Fitting a nanobody to the helix and loops of SpoVG

How does one binder satisfy a surface that is partly oily and partly charged? This site on the SpoVG protein from Brucesealvirus sets isoleucines, a leucine and prolines among glutamates and exposed backbone. Hydrophobic groups favor close cover, while polar groups need new partners for any water they lose.

The target sequence: MNITSVRVGIIPNPKNSIVGMATIEIDKCLVLSSMKIVEGKNGLFVSMPSMKGKDKEGKDGYRDVFYFMDKSKIDKLNEVIIAEYIKKSGESMEPVSDGDIPF

The starting nanobody (VHH): EVQLLESGGGEVQPGGSLRLSCAASGFTVSLALMSWYRQAPGKQREWVSTILANGLIVYAESVKGRFTISRDNAKNTLYLQMSSLRAEDTAVYYCAKLRPVKEYTSGVSFYYWGQGTLVTVKP

Backbone model:
Amino acid sequence: MNITSVRVGIIPNPKNSIVGMATIEIDKCLVLSSMKIVEGKNGLFVSMPSMKGKDKEGKDGYRDVFYFMDKSKIDKLNEVIIAEYIKKSGESMEPVSDGDIPF
Amino acid sequence: EVQLLESGGGEVQPGGSLRLSCAASGFTVSLALMSWYRQAPGKQREWVSTILANGLIVYAESVKGRFTISRDNAKNTLYLQMSSLRAEDTAVYYCAKLRPVKEYTSGVSFYYWGQGTLVTVKP
């Protein structure tokens, strides 16, 4: 499995811990979209899109639309997406017109 | 107060090496997402490398194999070891710390930035 493209959208004024969105292309043949970049207790991680439905225990809740079963694939996906988020969030430019407001 | 102070820049010949340091205060480097960026005159700021709190390290393709990011938790310092330097590596290098989401507000950079240290690779 080779990630052949990564696109990250940055949420400029997040109202919660979701700081970005991601889309990847795998093997030039599969597009996975609507992944979220989340600030958790241990730093940034990637969350899979979810839908209302039964959870693993059969209770009402949310279920991932897709997931990776292999930890090495999950780690690689996180690495690639988070690197693109970091690149874009720091390269996008100097702060916009109000970006230099003192804090 | 978060403060970042870069040092170790200077002039070097092509193929040479330099080690940049970023002394941090006001937070613990090993618990933060820490990055190096660089900006050449007249160009946009370019991401170089990042180390995450969990130890994951990522590099820009243009520096992979030549630059090494590291940190010293006892000194609360981030490093960038640069080797096989080329003219295109000439830039001001910035240390950066990602802000916690709770600090985000309109018009504020996502990162705390240092003042930068100049690296010049001479022909």

All structures and binding effects here are model predictions, and experiments might show something different. Each trial ranks a variant against the incumbent, the best design so far. Numbering runs sequentially along each chain and follows no antibody scheme.

At the start, the nanobody's framework and first two binding loops, CDR1 and CDR2, lie against the target helix around Ile86. Its third loop, CDR3, reaches the target's Ile10, Pro12, Pro14, Glu39 and Ser89.

What happens with L52V in CDR2 and R99K in CDR3? The variant is predicted to bind worse. Binder Leu52 only grazes target Ile82 and Ile86, and binder Arg99 hardly meets target Glu39. Both mutations preserve chemical character, yet the variant has no reliable placement, and these faint contacts do not explain why.

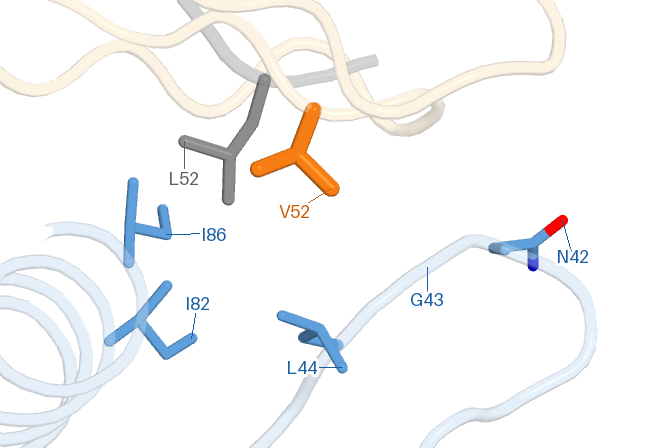
L52V is shown with the old side chain in gray, the new one in orange, and target residues including Leu44, Ile82 and Ile86 in blue. Each close-up shows one of several predicted models, with close polar atoms joined by dashes; the text follows the consensus of the predictions, so the two can differ.

How about S35T in CDR1 with R99I? Predicted binding is about the same, so the incumbent stays. Like the residues they replace, Thr35 and Ile99 merely brush target Ile86 and Glu39, respectively, while some contacts shift elsewhere. A positive charge at binder position 99 appears dispensable in this pairing.

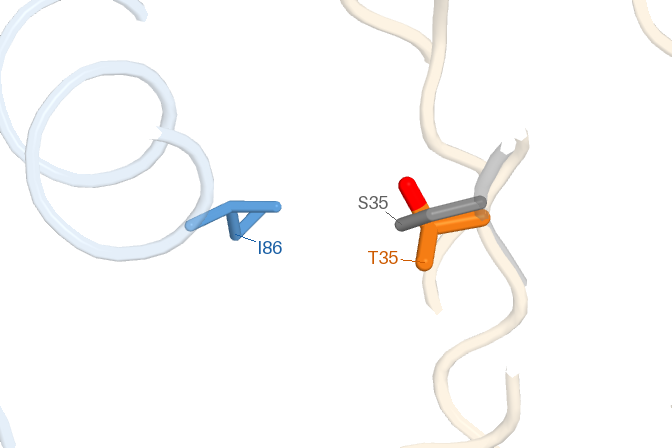
S35T sits beside target Ile86.

Does CDR3 accommodate R99E and V101L? This pair is predicted to bind worse. Binder Val101 nestles against target Pro14, Val19 and Glu39, and its backbone hydrogen bonds to that glutamate. The variant's position is uncertain, but leucine may crowd the spot, or the new acid may repel target Glu39.

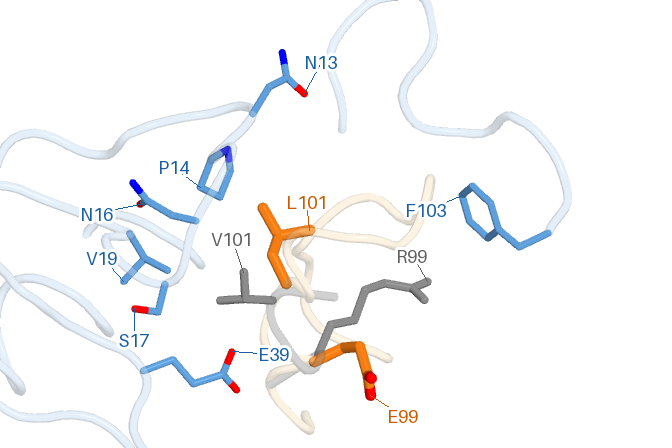
V101L and R99E are laid onto the incumbent's pose near target Pro14, Val19 and Glu39.

What comes of Y104L and Y111W, farther along CDR3? The variant is predicted to bind better and becomes the incumbent. Binder Leu104 rests on target Pro14 as tyrosine does. Binder Trp111 keeps the hydrogen bond to target Ser89 and the packing against Ser89 and Gly90, and also reaches Ile86. Its larger ring plausibly covers more of the helix while still donating a hydrogen bond, though neither mutation is tested alone.

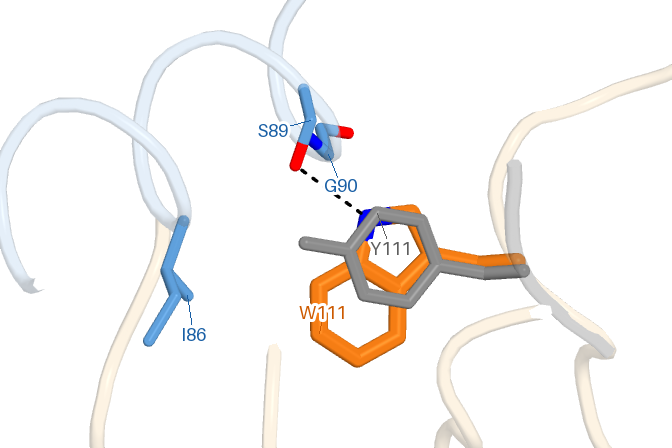
Y111W is shown with target Ile86, Ser89 and Gly90.

Where do A53S in CDR2 and R99H in CDR3 lead? They give a design predicted to bind far worse, with no dependable bound arrangement. Binder Ala53 and Arg99 only skim target Asn42 and Glu39, respectively, so their contacts leave the size of the drop unexplained.

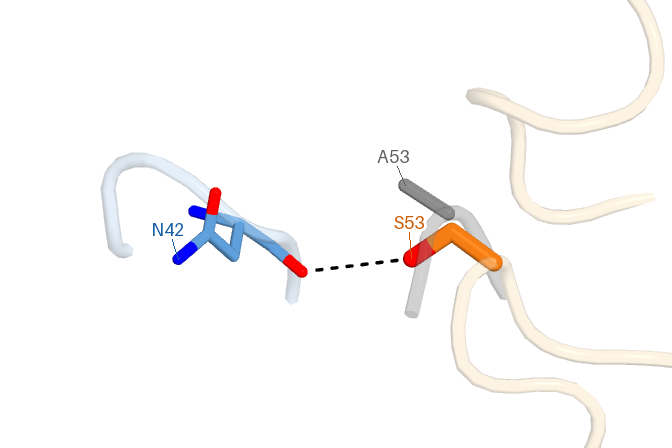
A53S lies next to target Asn42.

And if R99N accompanies F110S in CDR3? The nanobody is predicted to bind far worse. Its Phe110 lies against target Ile10, Pro12 and Ser89, spanning a strand, a loop and the helix. Serine is probably too small to fill that space, although the variant cannot be placed reliably and R99N may contribute.

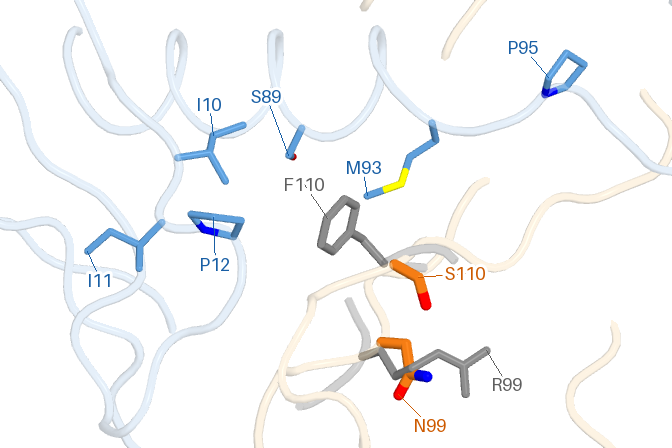
F110S and R99N appear with target residues including Ile10, Pro12 and Ser89.

What do V101S and E103D do in CDR3? Predicted binding is essentially unchanged, and neither is kept. Binder Ser101 gives up valine's packing on target Pro14, Val19 and Glu39, but retains the backbone hydrogen bond to Glu39 and adds one through its hydroxyl. That looks like an even trade. Neither acid at binder position 103 has a lasting target contact.

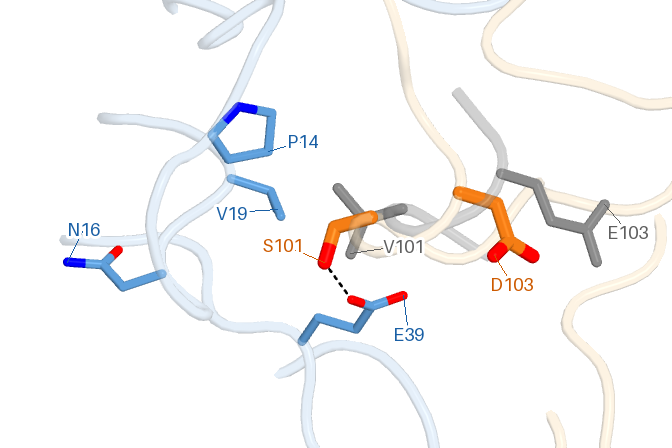
V101S and E103D are drawn with target Pro14, Val19 and Glu39.

How do two ring side chains fare, L33Y in CDR1 and A53H in CDR2? The result is predicted to bind worse. Binder Tyr33 keeps leucine's contacts with target Leu44 and Ile86, adds Gly43 and hydrogen bonds to the Leu44 backbone. Binder His53 goes beyond alanine's light touch, bonding to the target's Asn42 backbone and meeting Gly43. The added contacts do not explain the decline, though burying polar groups can cost more than their bonds repay.

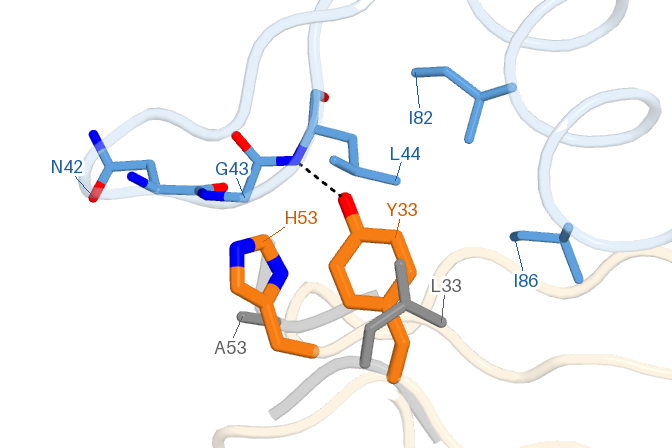
L33Y and A53H face target Asn42, Gly43, Leu44 and Ile86.

What follows from L52A in CDR2 with F110Y? This variant is predicted to bind far worse and finds no convincing fit. Alanine shortens a side chain at the fringe of target Leu44, Ile82 and Ile86, while tyrosine adds a hydroxyl to the ring beside target Ile10 and Pro12. A cavity, an awkwardly buried hydroxyl or both could be responsible.

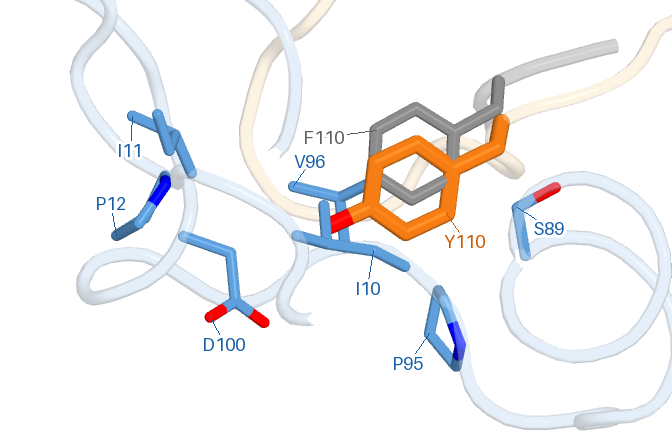
F110Y is shown near target Ile10, Pro12 and Ser89.

What if L104Y restores the earlier tyrosine alongside F110K? The prediction stays about level, and the incumbent remains. Binder residue 104 still contacts target Pro14. Binder Lys110 keeps the packing on target Ile10, loses it on Pro12 and Ser89, and hydrogen bonds to the backbone of Ile11 and Pro12. Binder Trp111 also loses its packing on target Ser89. Lysine's hydrocarbon stem and charged tip may together make up for the ring.

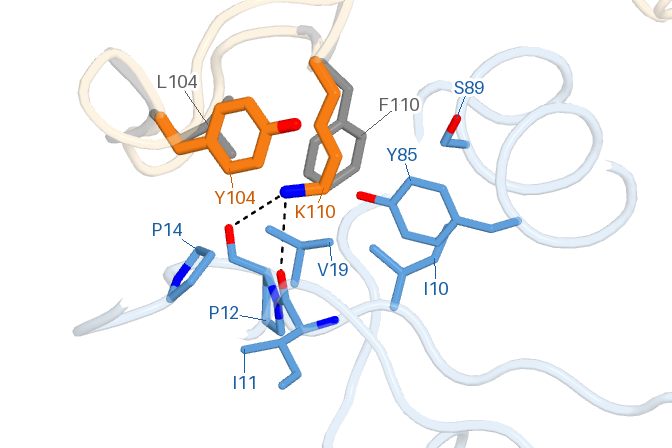
F110K and L104Y appear with target Ile10, Ile11, Pro12 and Pro14.

Is there room for T50M in CDR2 and F110W? The pair is predicted to bind far worse. Binder Thr50 already touches target Ile86, and binder Phe110 already meets target Ile10, Pro12 and Ser89. Enlarging either could push the partners apart, but there is no trustworthy structure of the variant to confirm it.

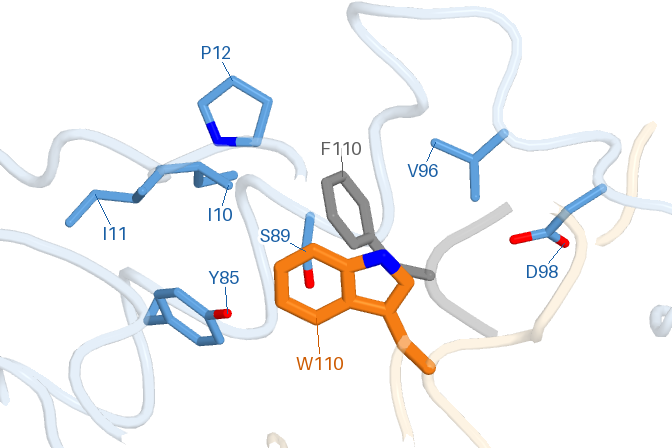
F110W is drawn among target Ile10, Pro12, Tyr85 and Ser89.

How does CDR3 respond to V101K and W111T? The design is predicted to bind far worse, and its placement is unresolved. Threonine seems too short to replace tryptophan across target Ile86, Ser89 and Gly90. Lysine could in principle pair with target Glu39, but may be too long for valine's place beside target Pro14 and Val19.

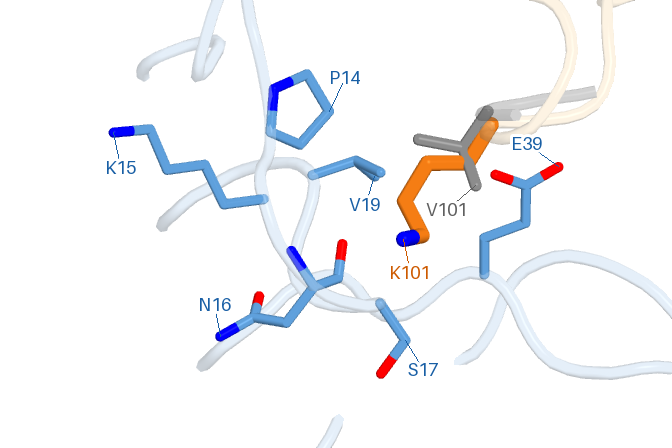
V101K is shown near target Pro14, Val19 and Glu39.

What about V101L with the same W111T? It too is predicted to bind far worse, without a settled position. An uncharged replacement for binder Val101 offers no rescue, which casts suspicion on losing tryptophan's cover of the target helix. However, V101L also appears in an earlier losing pair, so both mutations may matter.

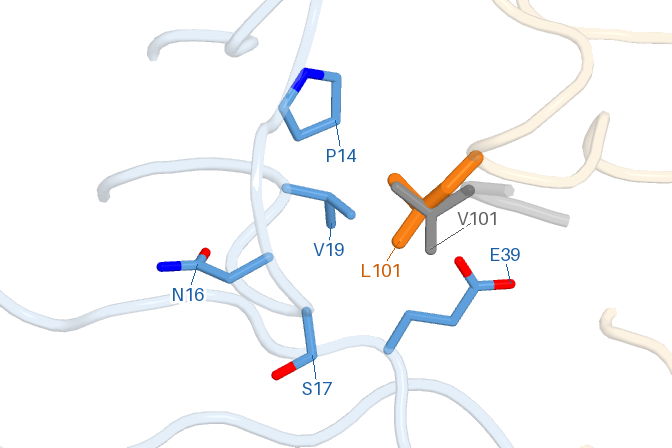
V101L is drawn beside target Pro14, Val19 and Glu39.

What is the effect of the neighboring mutations F110H and W111S? Together they yield a nanobody predicted to bind far worse. Its His110 retains target Ser89 but loses Ile10 and Pro12, and its Ser111 holds none of tryptophan's helix contacts. Binder Leu52 gains packing on target Ile82, apparently too little to offset the lost hydrophobic cover.

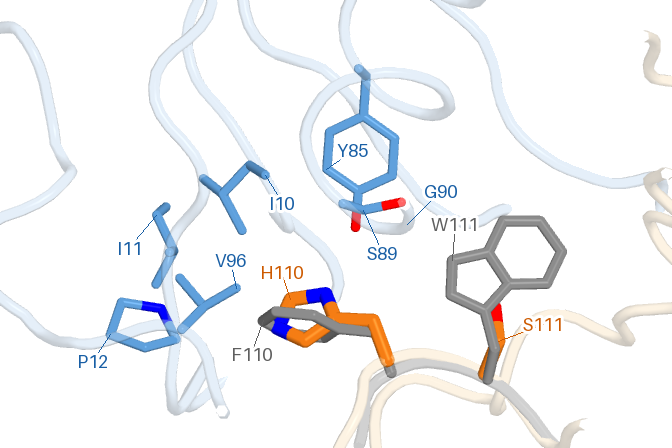
F110H and W111S appear with target Ile10, Pro12, Ser89 and Gly90.

Do A53I and N54Q in CDR2 make a difference? Predicted binding hardly moves, and neither is carried forward. Binder Ile53 settles against target Asn42, which alanine only brushes, while binder Gln54 stays as peripheral as asparagine. The added packing seems to count for little in this pair.

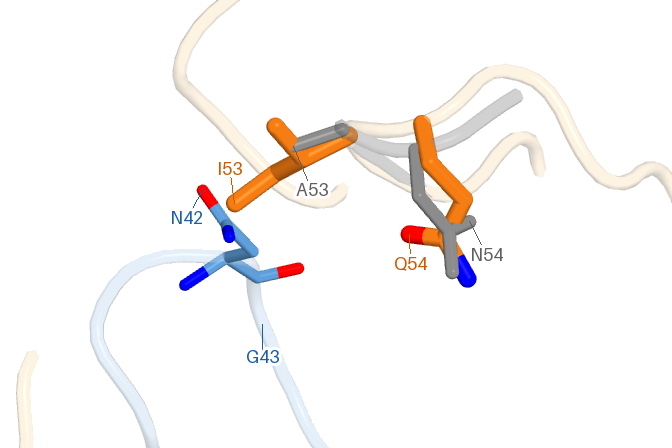
A53I and N54Q lie by target Asn42 and Gly43.

How does V58L in CDR2 combine with V101S? The combination is predicted to bind better, and both mutations join the incumbent. Binder Leu58 contacts target Glu79 and Ala83 as valine does, and binder Ser101 again trades packing for a hydrogen bond to target Glu39. Elsewhere, binder Gln44 bonds to the target's Glu91 backbone, and binder Leu56 picks up packing on target Glu79. Since V101S with E103D is neutral, leucine's longer reach toward the helix may be what helps, but no variant isolates it.

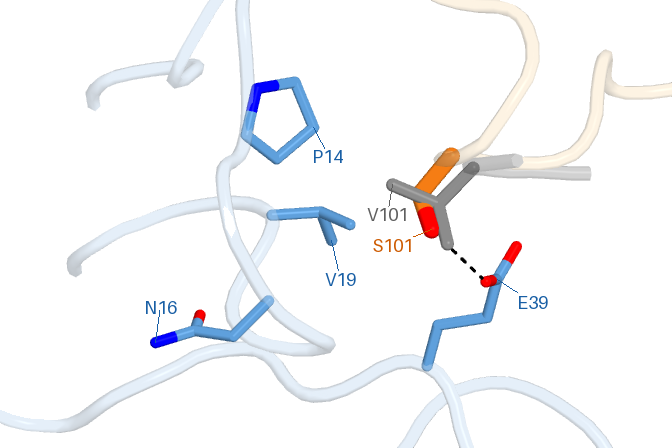
V101S is shown with target Pro14, Asn16, Val19 and Glu39.

What do A53P in CDR2 and P100R in CDR3 bring? This variant is predicted to bind better, so both are kept. Binder Pro53 extends alanine's contact with target Asn42 to Gly43, and binder Asn54 now rests against that asparagine too. Where binder Pro100 scarcely reaches target Glu39, arginine packs against it and forms a salt bridge. Charge pairing and a stiffer, closer CDR2 are both plausible contributors.

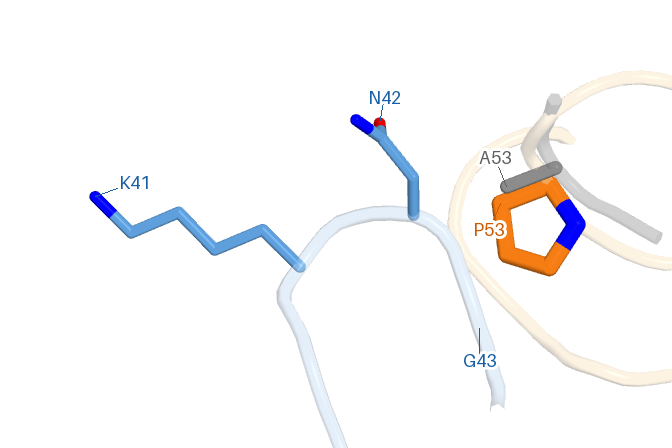
A53P sits near target Lys41, Asn42 and Gly43.

That design is the best overall. It carries A53P, V58L, P100R, V101S, Y104L and Y111W, has a confidently modelled interface, and is predicted to bind far better than the start.

The final sequence: EVQLLESGGGEVQPGGSLRLSCAASGFTVSLALMSWYRQAPGKQREWVSTILPNGLILYAESVKGRFTISRDNAKNTLYLQMSSLRAEDTAVYYCAKLRRSKELTSGVSFWYWGQGTLVTVKP

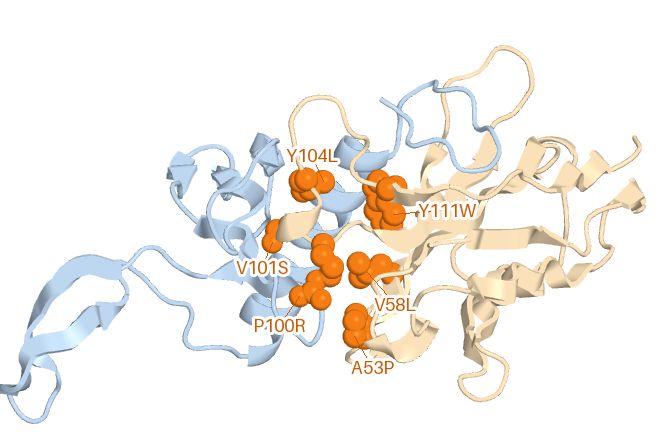
The whole final complex shows the target in pale blue and the binder in pale orange, with side chains that differ from the start as orange spheres.

For this target, the predictions favor broad hydrophobic cover of the helix. Binder Leu33, Trp47, Thr50 and Trp111 gather around target Ile86, while binder Leu56 and Leu58 cover the stretch at target Glu79 and Ala83. The framework's Tyr37, Gln44 and Arg45 hydrogen bond to target backbone around the helix's end. Binder position 110 suits phenylalanine against target Ile10 and Pro12, with lysine tolerated in the one pairing tried, and binder Leu104 covers target Pro14.

At the polar edge, the predictions favor arginine at binder position 100 and a compact residue such as serine at 101, both engaging target Glu39, with proline at binder position 53 against target Asn42 and Gly43. Because mutations come in pairs, the cautions are tentative: in the binder, avoid small residues at 111, long ones at 101, shortening Leu52, enlarging Leu33 or Thr50, and serine, histidine, tyrosine or tryptophan at 110.